Side-chain replacements in an antibody against the exodeoxyribonuclease VII small subunit

The starting design is an antibody Fv that sits across helices of the exodeoxyribonuclease VII small subunit from Bacteroidales and reaches the loop at its N-terminus. All structures and binding effects described here are computed rather than measured.

Target: MEEDINKLTYSEAVGELEHIVQQMQSNDCSIDNLSKLTARSLQLLKVCKAKLTTTDEELKKILKELDDNK

Starting design: VH: QVQLVESGAEVKKPGSSVKVSCKASGGRFRYFLISWVRQAPGRGLEWMGRFLVGDGEANYAQNFPGRVTITADKSTSTVYMELRSLTSDDTAVYYCARSLSRGAMYVWGQGTMVTVSS VL: AIRMTQSPSTLSASVGDRVTITCRASQTVEEKLAWYQQKPGKAPKLLIYDADLLISGVPSRFSGSGSGTEFTLTISSLQPDDFATYYCQQADSSGRWTFGQGTRLEIK

Computed backbone of the complex, before any changes:
């Protein structure tokens, strides 16, 4: 069952990515673990990209409202 | 490496409150998810709640209704857990731990003993 | 809240034995299940998360399996350092997490 990745916050995603990188760098990381961690890291990077895009669009909206009031 | 250092042991009277601190070093504190877990002497682990530092979001266990507040101070990289209306049943070691969103508590503080007695 | 029940509560075993500890959830937690080891006077130590992902530095004799409502922790060849109390912990998407009651693993 696929986890609802859309409910993760940016802070949660970055925190998990930090942990994943540390675990991937260990000498005892099995090929099966590496595969799972890689797949998870790609999901988390997608969340980070989406959250930044949403923030950028929200900022554009605020700037437009400021221009309209001038 | 991330480390979590908790405040010292406390002795409290029933009806009072306790506020335990958890100072983080290493890592990027604004992205931390911190859980608080307690353990009464001779008993099992009991999750109390979690706090997402960057977003200020908290989730609390249902068995502490209205008694727990978790906060953070980003300037000192410190998370606090306040437990109010203490009874002798609250005598326990209180741990802070850094969690993943998927629940894994992979870095733990050393624990803070809180003794509630008259 | 999701209740987590471990079995057995106490397990006696000898060095070299293969041991299995079971954890059952009252509702599905998917694969969001962690295992911890705790020795007296010390903080818990994470062994496994996401049901089967072994933390670096944890000996490979430890393994986890399961999904949904039933999970196991297996130690393939018990060592003296493995005598401790073990806890499972669920982390379902409600954000309200719970531990099992613990399994004390004793020397026989």
């Amino acid at each position: 069952m696929e986890e609802d990745i859309n409910k993760l916050t940016y802070s949660e995603a970055v925190g998990e990515l930090e942990h994943i990188v540390q675990q991937m760098q260990s000498n005892d990381c099995s090929i099966d673990n590496l595969s799972k961690l890689t797949a998870r890291s790609l999901q988390l990077l997608k969340v980070c990209k989406a959250k930044l895009t949403t923030t950028d669009e929200e900022l554009k909206k605020i700037l437009k409202e400021l221009d309209d009031n001038k | 490496q991330v480390q979590l250092v908790e405040s010292g042991a406390e002795v409290k009277k029933p009806g009072s409150s306790v506020k335990v601190s958890c100072k983080a070093s290493g890592g990027r504190f604004r992205y931390f998810l911190i859980s608080w877990v307690r353990q009464a002497p001779g008993r099992g682990l009991e999750w109390m709640g979690r706090f997402l530092v960057g977003d200020g979001e908290a989730n609390y266990a249902q068995n502490f209704p209205g008694r727990v507040t978790i906060t953070a101070d980003k300037s000192t990289s410190t998370v606090y857990m306040e437990l109010r209306s203490l009874t002798s049943d609250d005598t326990a070691v209180y741990y802070c731990a850094r969690s993943l969103s998927r629940g894994a508590m992979y870095v733990w503080g050393q624990g803070t003993m809180v003794t509630v007695s008259s | 809240a999701i209740r987590m029940t471990q079995s057995p509560s106490t397990l006696s075993a000898s060095v070299g034995d293969r041991v299995t500890i079971t954890c059952r959830a009252s509702q599905t937690v998917e694969e969001k299940l962690a295992w911890y080891q705790q020795k007296p006077g010390k903080a818990p130590k994470l062994l496994i998360y996401d049901a089967d992902l072994l933390i670096s530095g944890v000996p490979s004799r430890f393994s986890g399996s399961g999904s949904g409502t039933e999970f196991t922790l297996t130690i393939s060849s018990l060592q003296p350092d493995d005598f401790a109390t073990y806890y499972c912990q669920q982390a379902d998407s409600s954000g309200r997490w719970t531990f099992g009651q613990g399994t004390r693993l004793e020397i026989k």

H: and L: mark the binder's heavy and light chains, each numbered sequentially, and target residues have no prefix. The heavy chain mainly covers the stretch from Thr9 to His19, while the light chain meets Met1, His19, Gln23, Asn33 and Lys36. Each mutant is built from and compared with the best design so far, called the reference.

L:Lys32 only grazes Glu3, as L:Ile55 does His19 and Gln23. Is binding preserved, improved or reduced following L:Lys32→Arg and L:Ile55→Glu? Greatly improved, in the prediction, and this mutant becomes the reference. The arginine forms a salt bridge with Glu3, and the glutamate hydrogen-bonds to His19 and Gln23. Both seem better matched to their polar neighbours, though their contributions cannot be separated here.

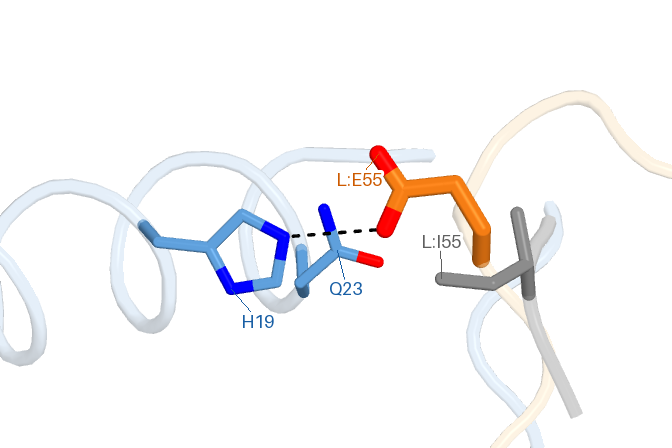
L:Ile55→Glu beside His19 and Gln23, with the old side chain gray, the new one orange and target residues blue. In every panel, a dashed line is a polar contact in that particular model; only those that persist from model to model count as bonds in the text.

H:Ser101 rests against Glu12. Does H:Ser101→Pro do anything to binding at all? Yes, it strengthens predicted binding and is carried forward. Proline touches Leu8 and Glu16 as well as Glu12, so its ring probably fills this spot better and may also steady the loop.

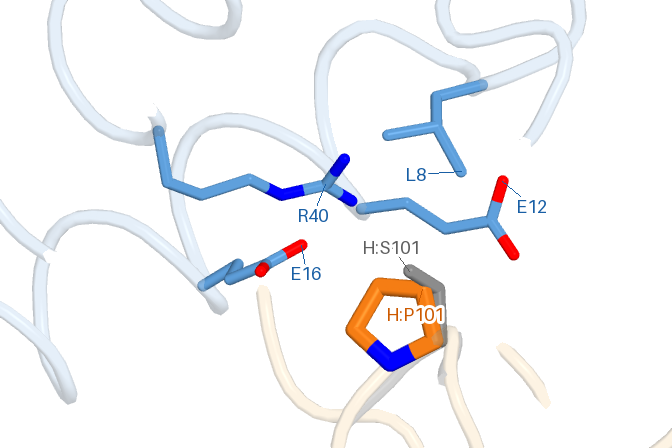
H:Ser101→Pro among Leu8, Glu12, Glu16 and Arg40.

While H:Pro101 covers that patch, H:Tyr106 leans on His19. How do H:Pro101→Gly and H:Tyr106→Leu change affinity? They are predicted to lower it sharply, so the reference stays. Leucine still meets His19, but glycine trades the ring's packing for a backbone hydrogen bond to Glu16. A looser loop may be part of the cost.

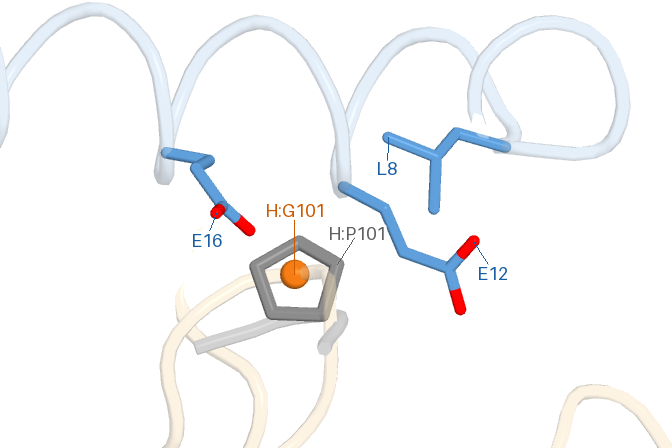
H:Pro101→Gly near Leu8, Glu12 and Glu16.

H:Leu52 lies against Thr9 and Glu12, and H:Arg98 forms a salt bridge with Glu18. Would one anticipate weaker binding with H:Leu52→Ile and H:Arg98→Gln? No, comparable binding is predicted, and the reference is unchanged. Isoleucine keeps only the Glu12 contact, and glutamine finds no lasting partner. A salt bridge from H:Arg50 to Glu12 appears and may compensate.

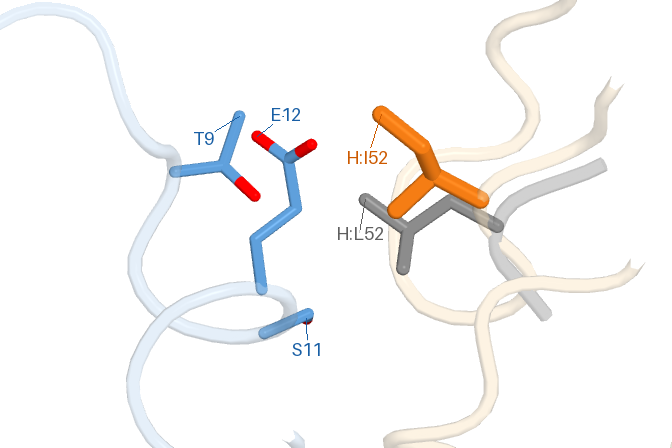
H:Leu52→Ile beside Thr9, Ser11 and Glu12.

H:Pro101→Ser removes the ring from Leu8, Glu12 and Glu16, while L:Glu55→Leu replaces the partner of His19 and Gln23. How does this pair rate? Very harmful to predicted binding, and it is dropped. Serine hydrogen-bonds to Glu16 but misses Leu8, and leucine merely brushes His19 and Gln23. Losing both packing and polar bonds probably explains the fall.

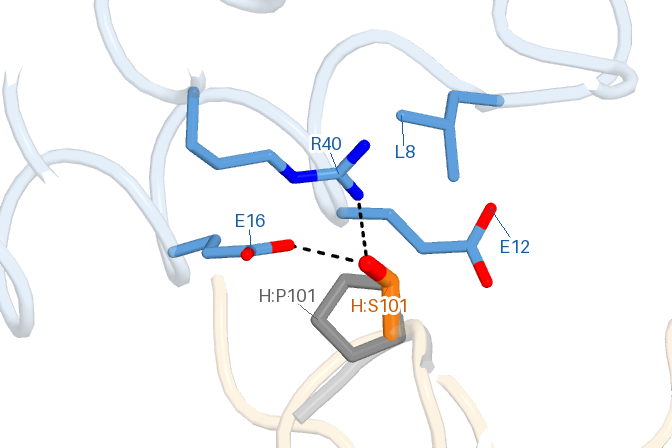
H:Pro101→Ser among Leu8, Glu12, Glu16 and Arg40.

H:Tyr31 covers Tyr10, Ser11 and Val14, and L:Tyr49 rests on His19. What do H:Tyr31→Leu and L:Tyr49→Asp mean for target engagement? Much weaker engagement is expected, so neither is kept. Leucine no longer reaches Tyr10, and aspartate makes no stable contact, suggesting that a broad aromatic face matters at one or both sites.

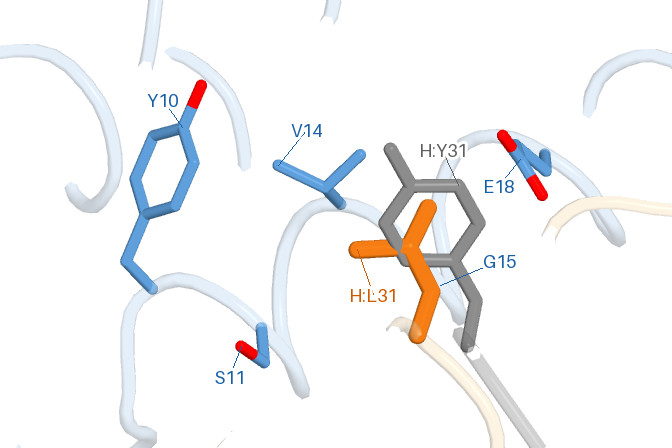
H:Tyr31→Leu facing Tyr10, Ser11 and Val14.

H:Pro101 nestles against Leu8, Glu12 and Glu16, and L:Leu53 against Asn33 and Lys36. Is binding preserved, improved or reduced after H:Pro101→Arg and L:Leu53→Ser? Greatly reduced, as modelled, and the reference holds. Arginine gains a salt bridge to Glu12, but serine hardly reaches Lys36, whose bridge to L:Asp52 disappears. The new charge pair apparently cannot offset the lost contacts.

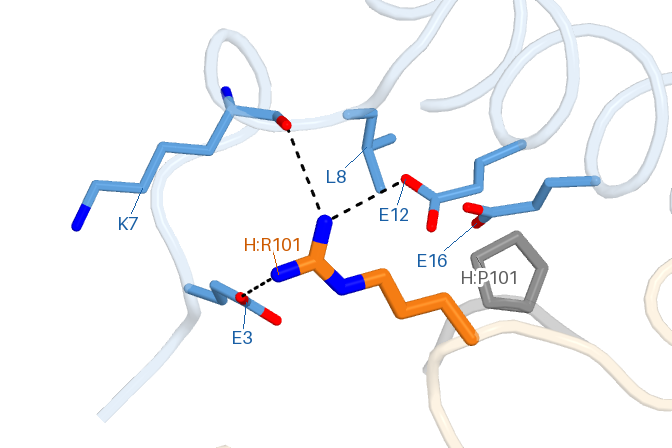
H:Pro101→Arg near Lys7, Leu8, Glu12 and Glu16.

H:Leu52 touches Thr9 and Glu12, and H:Leu100 touches Glu16 and His19. Do H:Leu52→Trp and H:Leu100→Phe affect binding at all? Yes, they severely weaken predicted binding and are discarded. No reliable arrangement of the complex emerges, so crowding by the larger rings is only a guess.

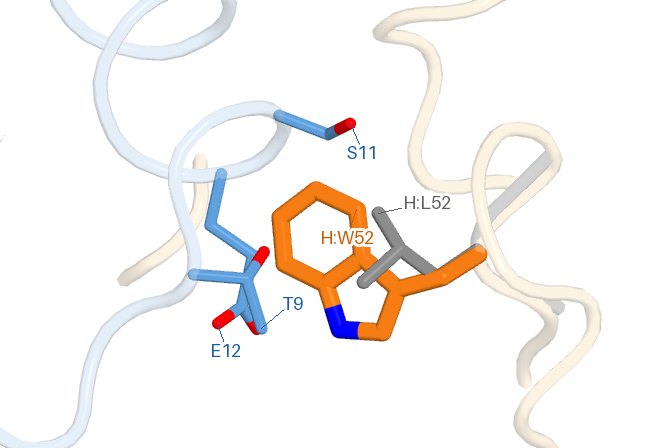
H:Leu52→Trp, laid onto the reference's pose, beside Thr9, Ser11 and Glu12.

H:Asp55 touches Thr9 and hydrogen-bonds to Ser11, while H:Arg102 lies against the similarly charged Arg40. How do H:Asp55→Tyr and H:Arg102→Ser change affinity? Computed affinity falls, and the reference stays. Tyrosine contacts Thr9 and Ser11 and bonds to the backbone of Tyr10, whereas serine loses touch with the target. The arginine's packing may be worth its repulsion, or the small aspartate may simply fit better.

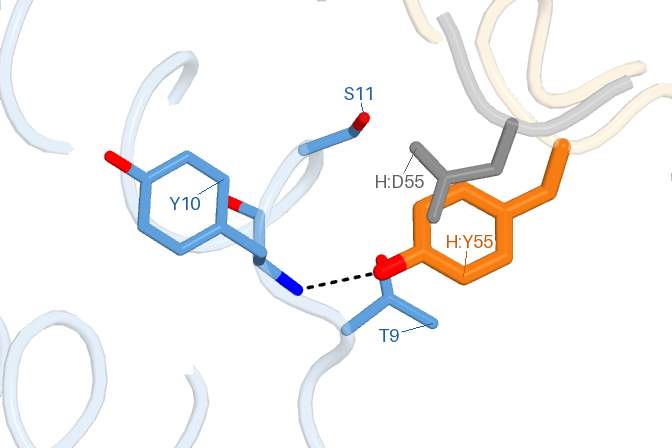
H:Asp55→Tyr beside Thr9, Tyr10 and Ser11.

H:Arg102→Leu replaces that same neighbour of Arg40, and H:Tyr106→Pro replaces a ring resting on His19. Would one anticipate weaker binding? Yes, far weaker binding is predicted, and both are set aside. Leucine meets Met1 and Ile5, and proline still touches His19. These contacts do not readily explain so large a loss.

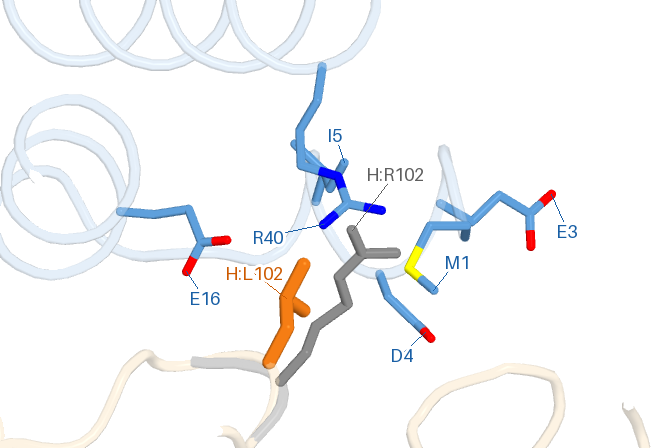
H:Arg102→Leu with Met1, Glu3, Ile5 and Arg40.

H:Leu52→Tyr changes only the leucine over Thr9 and Glu12. How does it rate? Very harmful in the prediction, so leucine remains. Tyrosine hydrogen-bonds to Glu12, but nearby H:Asp55 loses its hold on Thr9 and Ser11. The site probably lacks room for an aromatic ring, consistent with the isoleucine and tryptophan mutants.

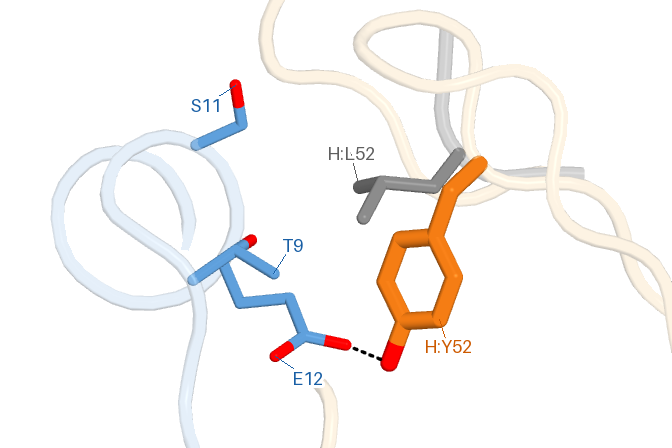
H:Leu52→Tyr beside Thr9, Ser11 and Glu12.

H:Pro101 contacts Leu8, Glu12 and Glu16, and L:Glu55 bonds to His19 and Gln23. What follows for engagement from H:Pro101→Ser with L:Glu55→Gln? It is expected to be much weaker, and the reference stands. Serine again misses Leu8, and glutamine keeps only the bond to His19. The loss seems larger than proline's earlier gain, hinting that the carboxylate matters too.

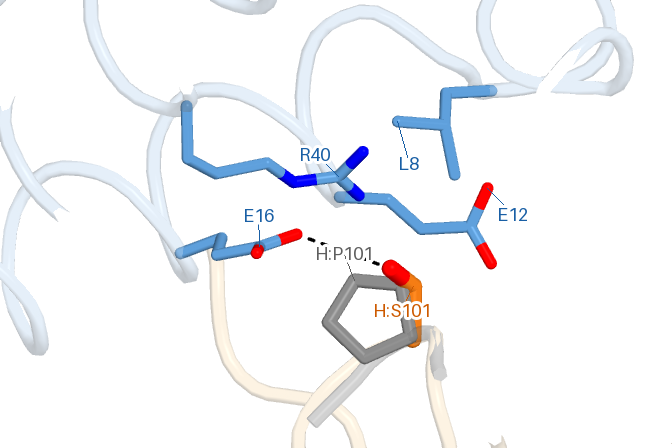
H:Pro101→Ser with Leu8, Glu12, Glu16 and Arg40.

H:Arg98 pairs with Glu18, and H:Leu100 sits on Glu16 and His19. Is binding preserved, improved or reduced following H:Arg98→Val and H:Leu100→Lys? Predicted binding is sharply reduced, and neither is adopted. The binder cannot be placed with confidence, leaving no contacts to interpret. Since an earlier mutant tolerated losing H:Arg98, suspicion falls on the lysine, though valine could also be responsible.

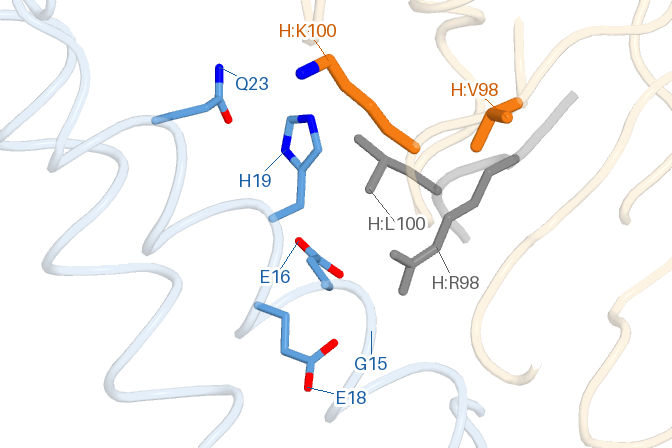
H:Leu100→Lys and H:Arg98→Val near Glu16, Glu18 and His19.

L:Glu30 just skims Met1 and Glu3. Does L:Glu30→Tyr do anything to binding? Not really: it is predicted to be neutral, and the reference is retained. The ring settles against Met1, but that contact at the chain's tip apparently adds little.

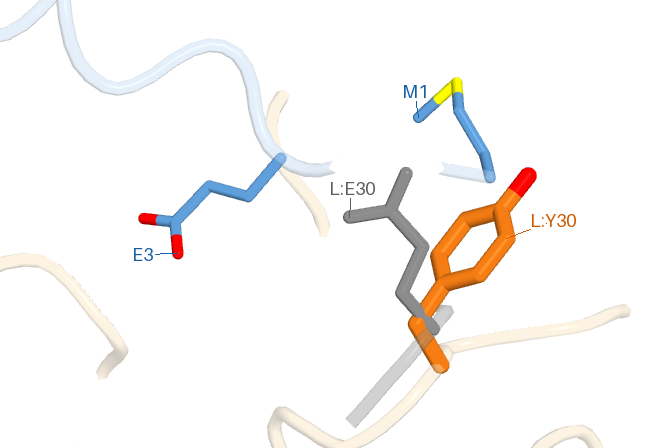
L:Glu30→Tyr beside Met1 and Glu3.

L:Trp97 has no persistent target contact, and L:Glu30 has only its faint ones. How does L:Glu30→Tyr together with L:Trp97→Ser change affinity? Predicted affinity rises, making this the new reference. Tyrosine now lies against Met1 and Glu2 and hydrogen-bonds to their backbones, while H:Arg50 and H:Arg102 gain salt bridges to Glu12 and Glu16, respectively. Serine stays clear of the target, yet tyrosine alone was neutral, so removing the bulky tryptophan may help indirectly by letting the loops resettle.

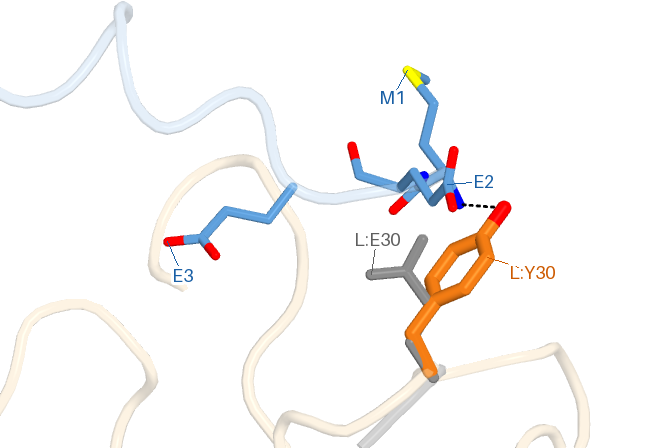
L:Glu30→Tyr beside Met1, Glu2 and Glu3.

H:Tyr31 spans Tyr10, Ser11 and Val14, and H:Pro101 spans Leu8, Glu12 and Glu16. Would one anticipate weaker binding with H:Tyr31→Leu and H:Pro101→Tyr? Yes, modelled binding is far weaker, and the reference stays. The new tyrosine keeps proline's partners, but leucine misses Tyr10, and H:Arg102 loses its bridge to Glu16. Reduced aromatic packing and a less constrained loop could both contribute.

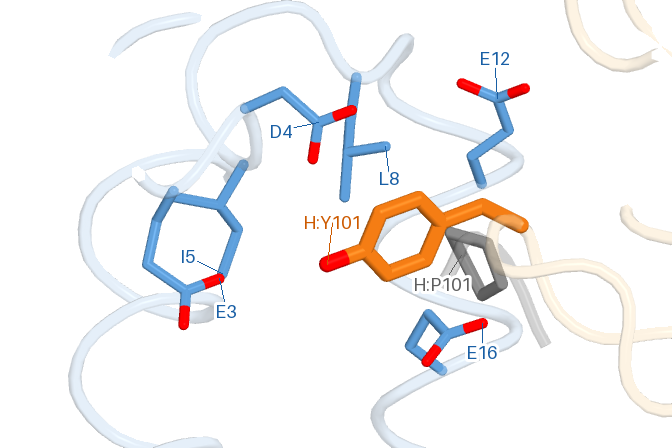
H:Pro101→Tyr among Leu8, Glu12 and Glu16.

The best design overall carries H:Ser101→Pro, L:Glu30→Tyr, L:Lys32→Arg, L:Ile55→Glu and L:Trp97→Ser. Its interface is confidently modelled, and it is predicted to bind far better than the start.

Final design: VH: QVQLVESGAEVKKPGSSVKVSCKASGGRFRYFLISWVRQAPGRGLEWMGRFLVGDGEANYAQNFPGRVTITADKSTSTVYMELRSLTSDDTAVYYCARSLPRGAMYVWGQGTMVTVSS VL: AIRMTQSPSTLSASVGDRVTITCRASQTVYERLAWYQQKPGKAPKLLIYDADLLESGVPSRFSGSGSGTEFTLTISSLQPDDFATYYCQQADSSGRSTFGQGTRLEIK

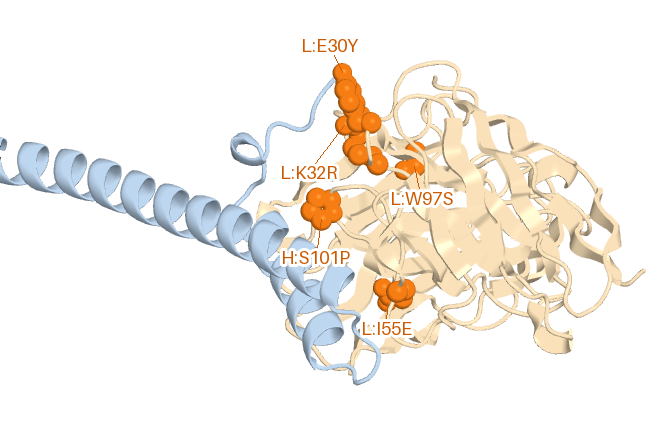
The whole final complex, with the target pale blue, the binder pale orange and side chains that differ from the start as orange spheres.

Against this target, the predictions favor compact nonpolar side chains along the stretch from Leu8 to His19, with H:Pro101 the best supported, alongside H:Leu52 and probably H:Leu100. They favor a carboxylate at L:Glu55 for hydrogen bonding to His19 and Gln23. Paired replacements also suggest keeping the aromatic H:Tyr31 on Tyr10 and L:Tyr49 on His19, the aliphatic L:Leu53 by Lys36, and L:Arg32 and H:Arg102 near the acidic N-terminal region. L:Tyr30 accompanies a gain only when combined with the small L:Ser97.

The predictions argue against an aromatic ring in place of H:Leu52 and, less directly, against giving up H:Pro101, H:Leu100 or L:Glu55. A new hydrogen bond or salt bridge is not enough reason to keep a replacement, since several mutants gain one and are still predicted to bind much more weakly.